# Swapping side chains on a minibinder for a bacterial oxidoreductase

The starting design is a 73-residue minibinder with three helices and one strand. It lays that strand alongside a strand of its target, a bacterial SDR family NAD(P)-dependent oxidoreductase, and rests its first two helices against a helical surface.

Target sequence: NAGIQHVAPIEEFPTEQFERLIRLMLTAPFIAMKHAFPIMKKQQFGRIINMASVNGLIGFHGKAAYNSAKHGVIGLTKVGALVGAADGITVNEL

Starting design: SAQEELLEALHYQIIEIPDEDPERFKKIIKKIVKSVFKELGLPPDPDFDDMVEYVAEKYKEERRRRRRRRRNR

Folding the sequences together gives this model.
Amino acid sequence: NAGIQHVAPIEEFPTEQFERLIRLMLTAPFIAMKHAFPIMKKQQFGRIINMASVNGLIGFHGKAAYNSAKHGVIGLTKVGALVGAADGITVNEL
Amino acid sequence: SAQEELLEALHYQIIEIPDEDPERFKKIIKKIVKSVFKELGLPPDPDFDDMVEYVAEKYKEERRRRRRRRRNR
């Protein structure tokens, strides 16, 4: 895990690396939800479960982008639940 | 790699769609994963089919866990 672990003080963490991690860990789940919604709306049923658990991230200290993305996924879950309800779509977190 | 990190991120999101046909379920998951790669500008991973199977199996495992919890309520 040393090759992808970026442990640095917040003032030294590269902005481009922060942006890249947000793309992979927050934007990607959003895109997946974005493309799942039309399918679920056509079928009038669907569930999306976003994992906010740290099971795969235990031991990652100083990972501001990782922690920010996880909290962002919580917010994405709440918005998805609100807008999906009319079409039989539920969005929850674990 | 960016592809490996994306696979890890998708592992933390579970998408449930009516499970009328296991092959249809996998086709839908493949379409969604392909769309994610495309919008992020990432090239298709040579292990794309294995990635879809892994994600689909994780979704099936989570459904079994949720059914057990409902039954034990």
């Amino acid at each position: 895990n040393a090759g992808i672990q970026h442990v640095a003080p917040i003032e030294e963490f590269p902005t481009e690396q922060f942006e890249r991690l947000i793309r992979l860990m927050l934007t990607a789940p959003f895109i997946a939800m974005k493309h799942a919604f039309p399918i679920m709306k056509k079928q009038q049923f669907g569930r999306i479960i976003n994992m906010a658990s740290v099971n795969g991230l235990i031991g990652f200290h100083g990972k501001a982008a990782y922690n920010s993305a996880k909290h962002g996924v919580i917010g994405l879950t709440k918005v998805g639940a609100l807008v999906g309800a009319a079409d039989g779509i539920t969005v929850n977190e674990l | 790699s960016a592809q490996e990190e994306l696979l890890e991120a998708l592992h933390y999101q579970i998408i449930e769609i009516p499970d009328e046909d296991p092959e249809r379920f996998k086709k839908i998951i493949k379409k969604i994963v392909k769309s994610v790669f495309k919008e992020l500008g990432l090239p298709p991973d040579p292990d794309f089919d294995d990635m879809v199977e892994y994600v689909a199996e994780k979704y099936k495992e989570e459904r079994r866990r949720r059914r057990r919890r409902r039954r034990n309520r």

The binder's Tyr12, Ile14 and Glu16 form backbone hydrogen bonds with target Met51, Ile49 and Arg47. Its second helix presents Ile28, Ile32, Ser35, Val36, Glu39 and Leu40 to the target.

Every structure here is predicted, and the binding outcomes are computed from those models rather than measured. Each mutant is built on the best design so far, the incumbent, and compared with it. Swaps always refer to binder residues.

## E5A and R66I

Do E5A and R66I send predicted binding up, down or neither? Neither, so the incumbent stays. In the binder's first helix, Ala5 still touches target Leu24 but loses the salt bridge to target Arg20. In the third, Ile66 removes a positive charge near target Arg47 but loses contact with target Ile49. These effects may cancel, or each may be small.

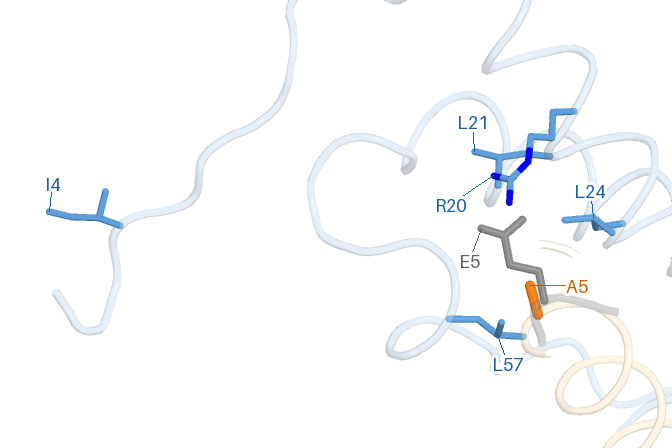
E5A near target Arg20 and Leu24, with the old side chain gray, the new one orange and target residues blue. Dashes in these pictures mark polar contacts in a single prediction; only those that persist from model to model count as bonds in the text.

## E16M, I32V and L40T

Is the mutant with E16M, I32V and L40T predicted to be better, worse or the same? Far worse, and it is discarded. The model cannot place it reliably. Methionine cannot replace binder Glu16's salt bridge to target Arg47, while valine and polar threonine shorten two hydrophobic side chains on the second helix. No single swap can be blamed.

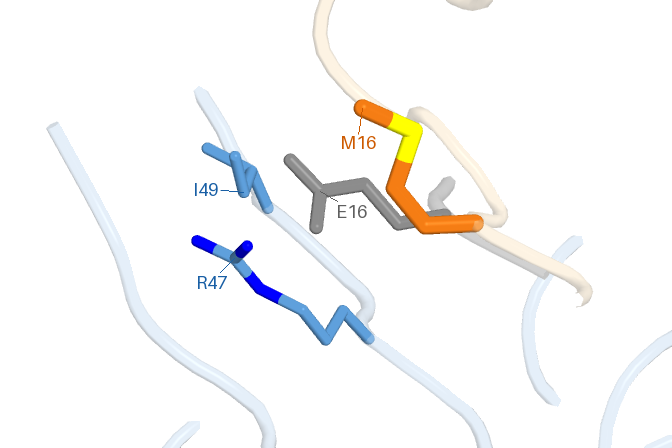
E16M beside target Arg47 and Ile49.

## E39N

Is E39N expected to weaken the interaction? Yes, it weakens it, and the binder's placement becomes uncertain. The binder's Glu39, which stays, packs against target Ile31, forms a salt bridge with target Lys34 and hydrogen bonds to target His35. Asparagine is shorter and neutral, so it probably lacks the reach and charge for all three jobs.

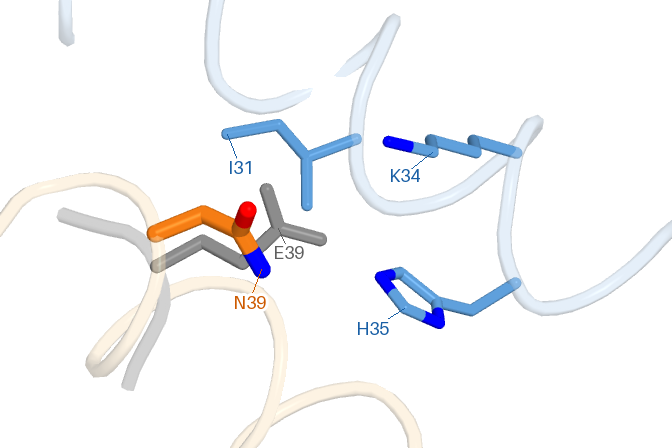
E39N with target Ile31, Lys34 and His35.

## E62D

How would you describe the impact of E62D on predicted binding? Negligible, most likely, and the incumbent remains. The binder's Glu62, on the third helix, only grazes target Leu94, and the shorter aspartate makes no lasting contact. There appears to be little to lose here.

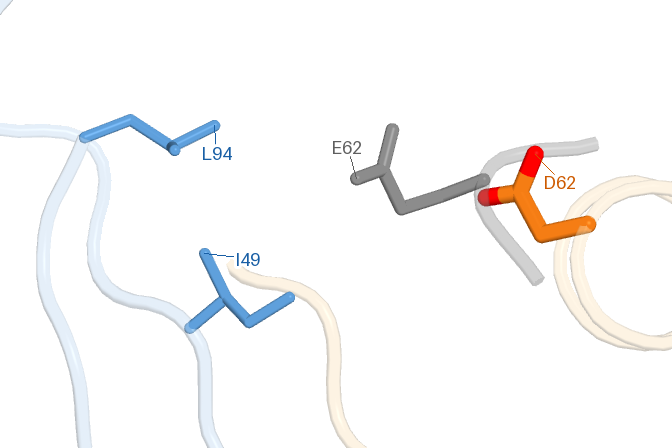
E62D near target Ile49 and Leu94.

## L6F, E16K and V36I

Could L6F, E16K and V36I boost modelled binding? No, they likely reduce it, and none is kept. The binder's Phe6 loses leucine's contact with target Leu24. Its Lys16 keeps the backbone bond to target Arg47 but replaces a salt bridge with a like charge, while its Ile36 keeps valine's partners. The binder's links to target Arg20 and Met51 also lapse, leaving several possible causes.

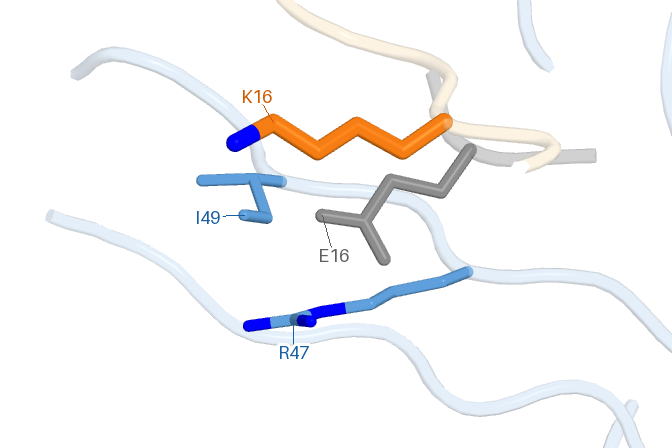
E16K beside target Arg47 and Ile49.

## Y12M

Is the modelled interaction likely to be reinforced by Y12M? No, it is likely left as is, and the incumbent keeps tyrosine. At the end of the binder's first helix, both residues pack against target Met51 and hydrogen bond to its backbone. That bond uses main-chain atoms, which may explain why the ring is dispensable.

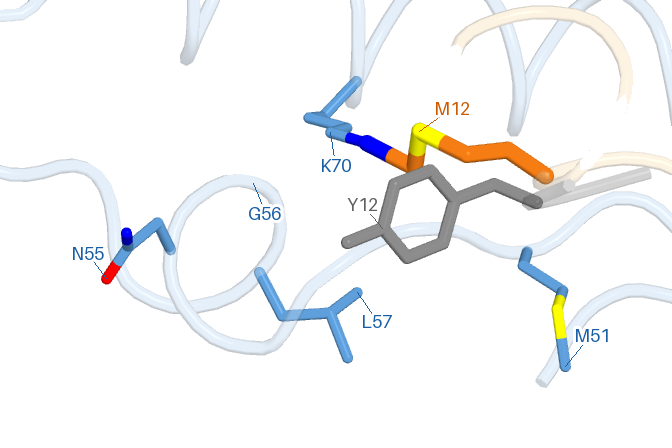
Y12M near target Met51 and Leu57.

## L6F, V36A and L40V

Up, down or flat: where do L6F, V36A and L40V take predicted binding? Down, with no dependable placement, so the mutant is dropped. The binder's Val36 and Leu40 together cover target Arg23, Ala28, Ile31 and Ala32, and shrinking both plausibly leaves gaps. Phenylalanine may also fit poorly against target Leu24, but the effects cannot be separated.

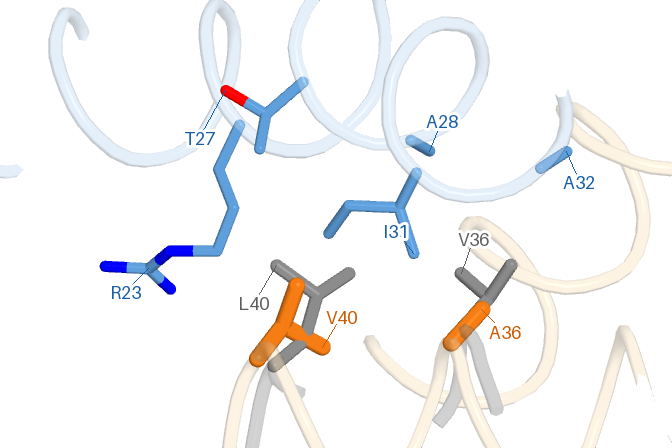
L40V and V36A facing target Arg23, Ala28, Ile31 and Ala32.

## E39K

Is E39K better, worse or the same for predicted binding? Far worse. The model finds no convincing arrangement, and the incumbent stands. Lysine puts a positive charge where glutamate pairs with target Lys34. Reversing the charge costs more than removing it with asparagine, which suggests repulsion on top of a lost attraction.

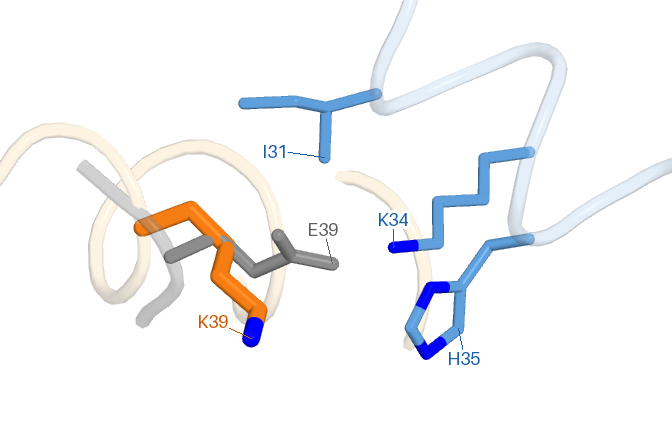
E39K with target Ile31, Lys34 and His35.

## A2W, I17L and L40V

Do A2W, I17L and L40V weaken the predicted interaction? No, it is essentially unaffected, and the incumbent holds. The binder's Val40 only brushes target Arg23 and Ile31, but its bulky Trp2 now lies against target Arg20, Arg23 and Leu24. In the loop after the strand, binder Leu17 keeps contact with target Met40. The tryptophan may make up for the smaller valine.

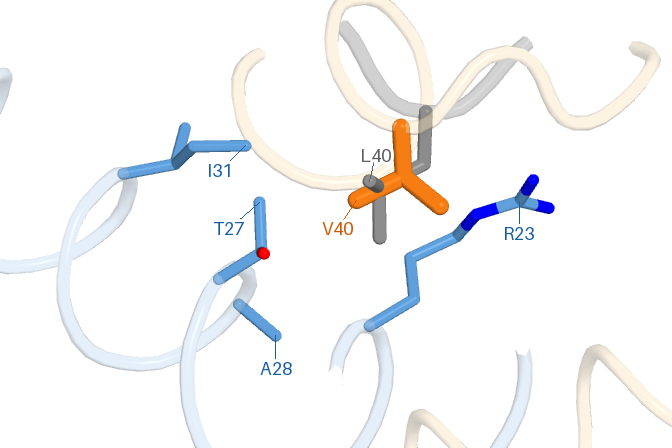
L40V near target Arg23, Ala28 and Ile31.

## E16Q, E39K and R66Q

What impact are E16Q, E39K and R66Q predicted to have? A strongly negative one, so they are set aside, and the model again fails to settle on a placement. The swaps remove the acidic partners of target Arg47 and Lys34, along with a positive charge near target Arg47. E39K causes a large drop alone, so this says little about either glutamine.

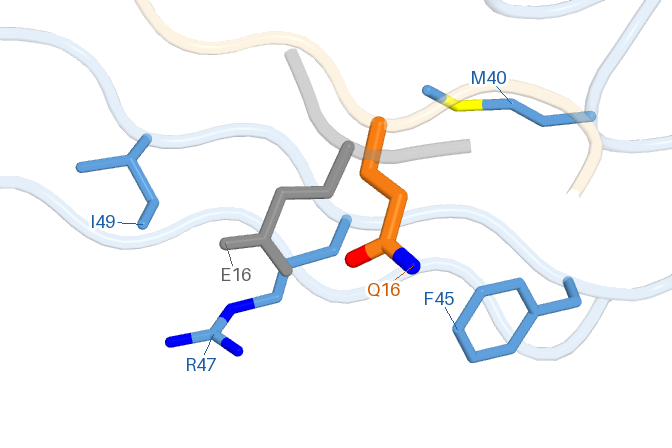
E16Q near target Arg47 and Ile49.

## Y12Q and I28N

Could Y12Q and I28N boost predicted binding? Yes, they likely do, and this mutant becomes the incumbent. The binder's Gln12 keeps both contacts with target Met51, and its Asn28 still packs against target Ile39. The binder's loop gains contacts, with Ile17 reaching target Ile39 and the Pro18 backbone hydrogen bonding to target Gln43, though binder Ile15 leaves target Ala36. A better-seated loop may explain the gain, but neither swap can claim it alone.

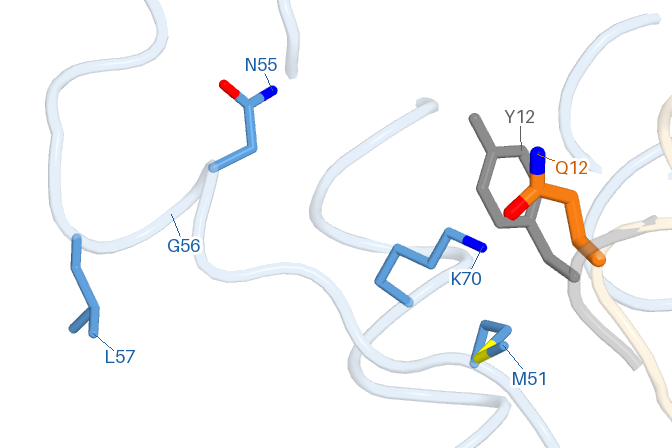
Y12Q near target Met51 and Leu57.

## I32V and S35G

Are I32V and S35G likely to reinforce the modelled interaction? No, they likely leave it unchanged, and the pair is not adopted. The binder's Val32 loses target Ile39 but still covers target Ala32, His35 and Ala36. Its Gly35, lacking a side chain, only skims target His35 and Ile31. This stretch of helix seems to tolerate trimming.

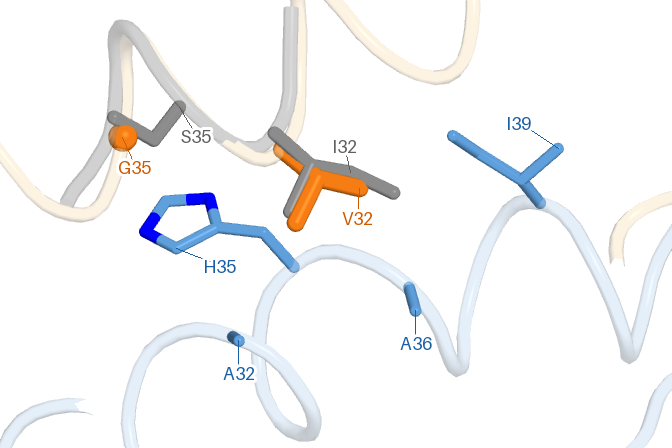
I32V and S35G facing target Ala32, His35, Ala36 and Ile39.

## L6A, I15P and E39Y

Does predicted binding go up, go down or stay flat with L6A, I15P and E39Y? Sharply down, and the incumbent stays. The binder's Ala6 still touches target Leu24, but its Tyr39 gives up target Lys34 and His35, packing against target Arg23, Thr27 and Ile31. Proline at binder position 15 may distort the strand, and nearby binder Gln13 loses its hydrogen bonds to target Pro29 and Asn50. Either disruption could contribute.

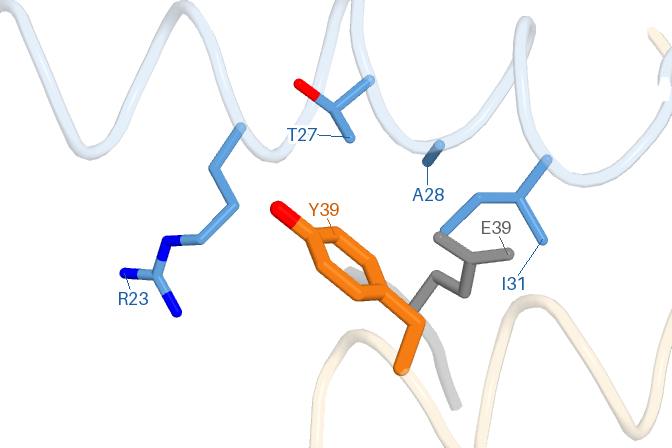
E39Y near target Arg23, Thr27 and Ile31, with the old binder laid onto the new pose.

## I17F

Is I17F predicted to be better, worse or the same? The same, so isoleucine remains. Both side chains pack against target Ile39 and Met40, while binder Pro18 trades its hydrogen bond to target Gln43 for simple packing. This hydrophobic patch apparently accepts a ring without rewarding it.

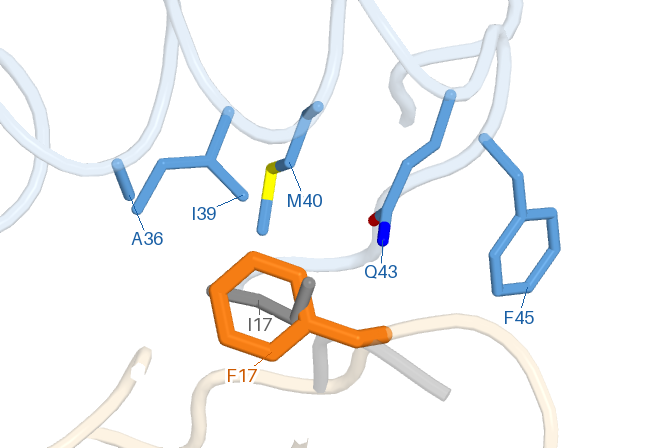
I17F beside target Ile39, Met40 and Gln43.

## E16D, S35G and R63M

Are E16D, S35G and R63M expected to weaken the interaction? No, it tightens in the prediction, and all three enter the incumbent. The binder's Asp16 keeps the backbone bond to target Arg47 but loses the salt bridge and packing. On the binder's third helix, Met63 now packs against that arginine, whereas Arg63 had no steady contact. Binder Gly35 again makes only glancing contact. Replacing a positive side chain with a hydrophobic one beside target Arg47 plausibly helps, though no mutant isolates it.

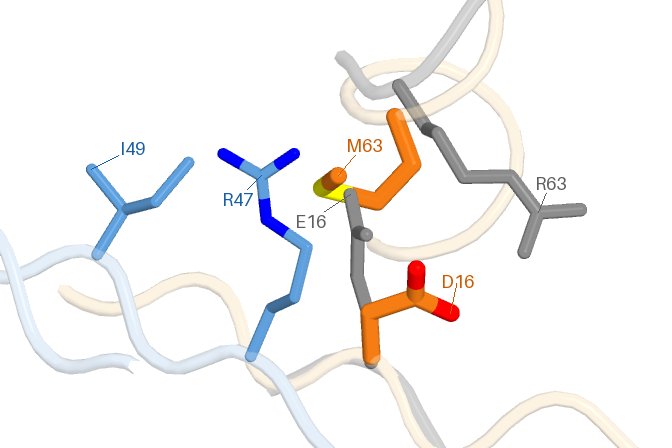
E16D and R63M around target Arg47 and Ile49.

## I17F on the updated incumbent

How would you describe the predicted impact of I17F in this background? Negligible, most likely, and it is not kept. The ring again covers target Ile39 and Met40, and binder Pro18 again loses its hydrogen bond to target Gln43. New contacts from binder Lys31 to target Ile39 and binder Arg66 to target Leu94 bring no clear net benefit.

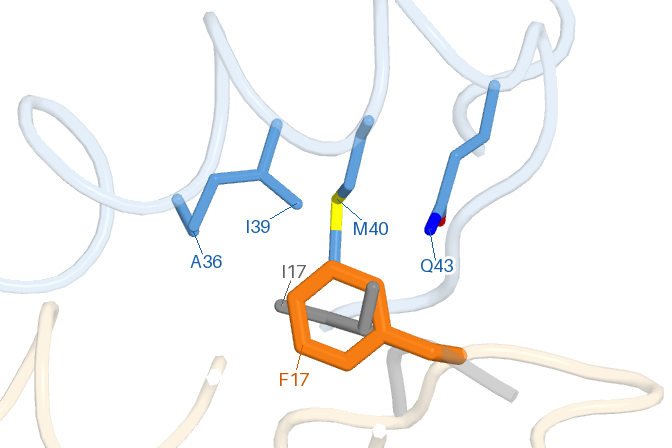
I17F near target Ala36, Ile39, Met40 and Gln43.

## L7F

Could L7F boost modelled binding? Yes, it likely does, and the mutant becomes the incumbent. The contacts do not explain why. Neither side chain at this first-helix position steadily touches the target, and the binder actually loses packing against target Ile48 and Ala32. An effect on the binder's own fold is possible.

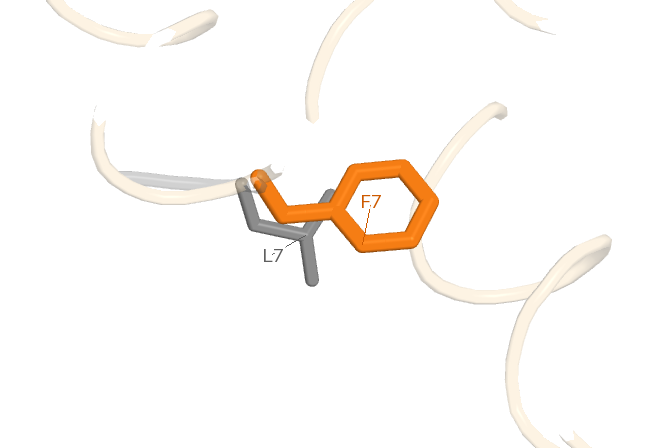
L7F, with no target residue close enough to be drawn.

## The resulting design

The best design overall carries L7F, Y12Q, E16D, I28N, S35G and R63M. It is predicted to bind far better than the start, with a confidently modelled interface.

Final design: SAQEELFEALHQQIIDIPDEDPERFKKNIKKIVKGVFKELGLPPDPDFDDMVEYVAEKYKEEMRRRRRRRRNR

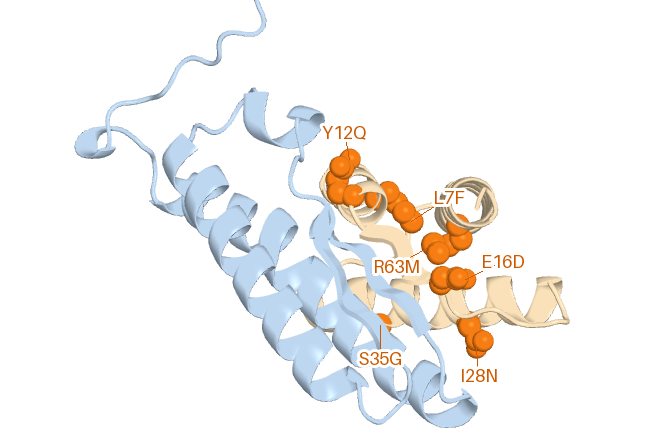
The whole final complex, with the target pale blue, the binder pale orange and the side chains that differ from the start as orange spheres.

## What this target wants

The predictions favor glutamate at binder position 39, where it meets target Ile31, Lys34 and His35. Every mutant that replaces it fares worse, and a positive charge there is especially worth avoiding.

They also favor an intact strand, with backbone bonds from binder positions 12, 14 and 16 to target Met51, Ile49 and Arg47, and binder Gln13 bonding to target Pro29 and Asn50. Position 12 accepts several side chains, while proline within the strand looks risky. Near target Arg47, the favored combination is an acidic residue at binder position 16 and methionine at 63, with no salt bridge required.

Hydrophobic side chains at binder positions 6, 17, 32, 36 and 40 supply much of the packing. Modest size changes are tolerated at 17 and 32, and 35 can be glycine. Phenylalanine is favored at 7 for reasons that remain unclear. Phenylalanine at 6 and the joint shrinking of 36 and 40 appear only in poorer predictions, so both deserve caution, although neither is tested alone.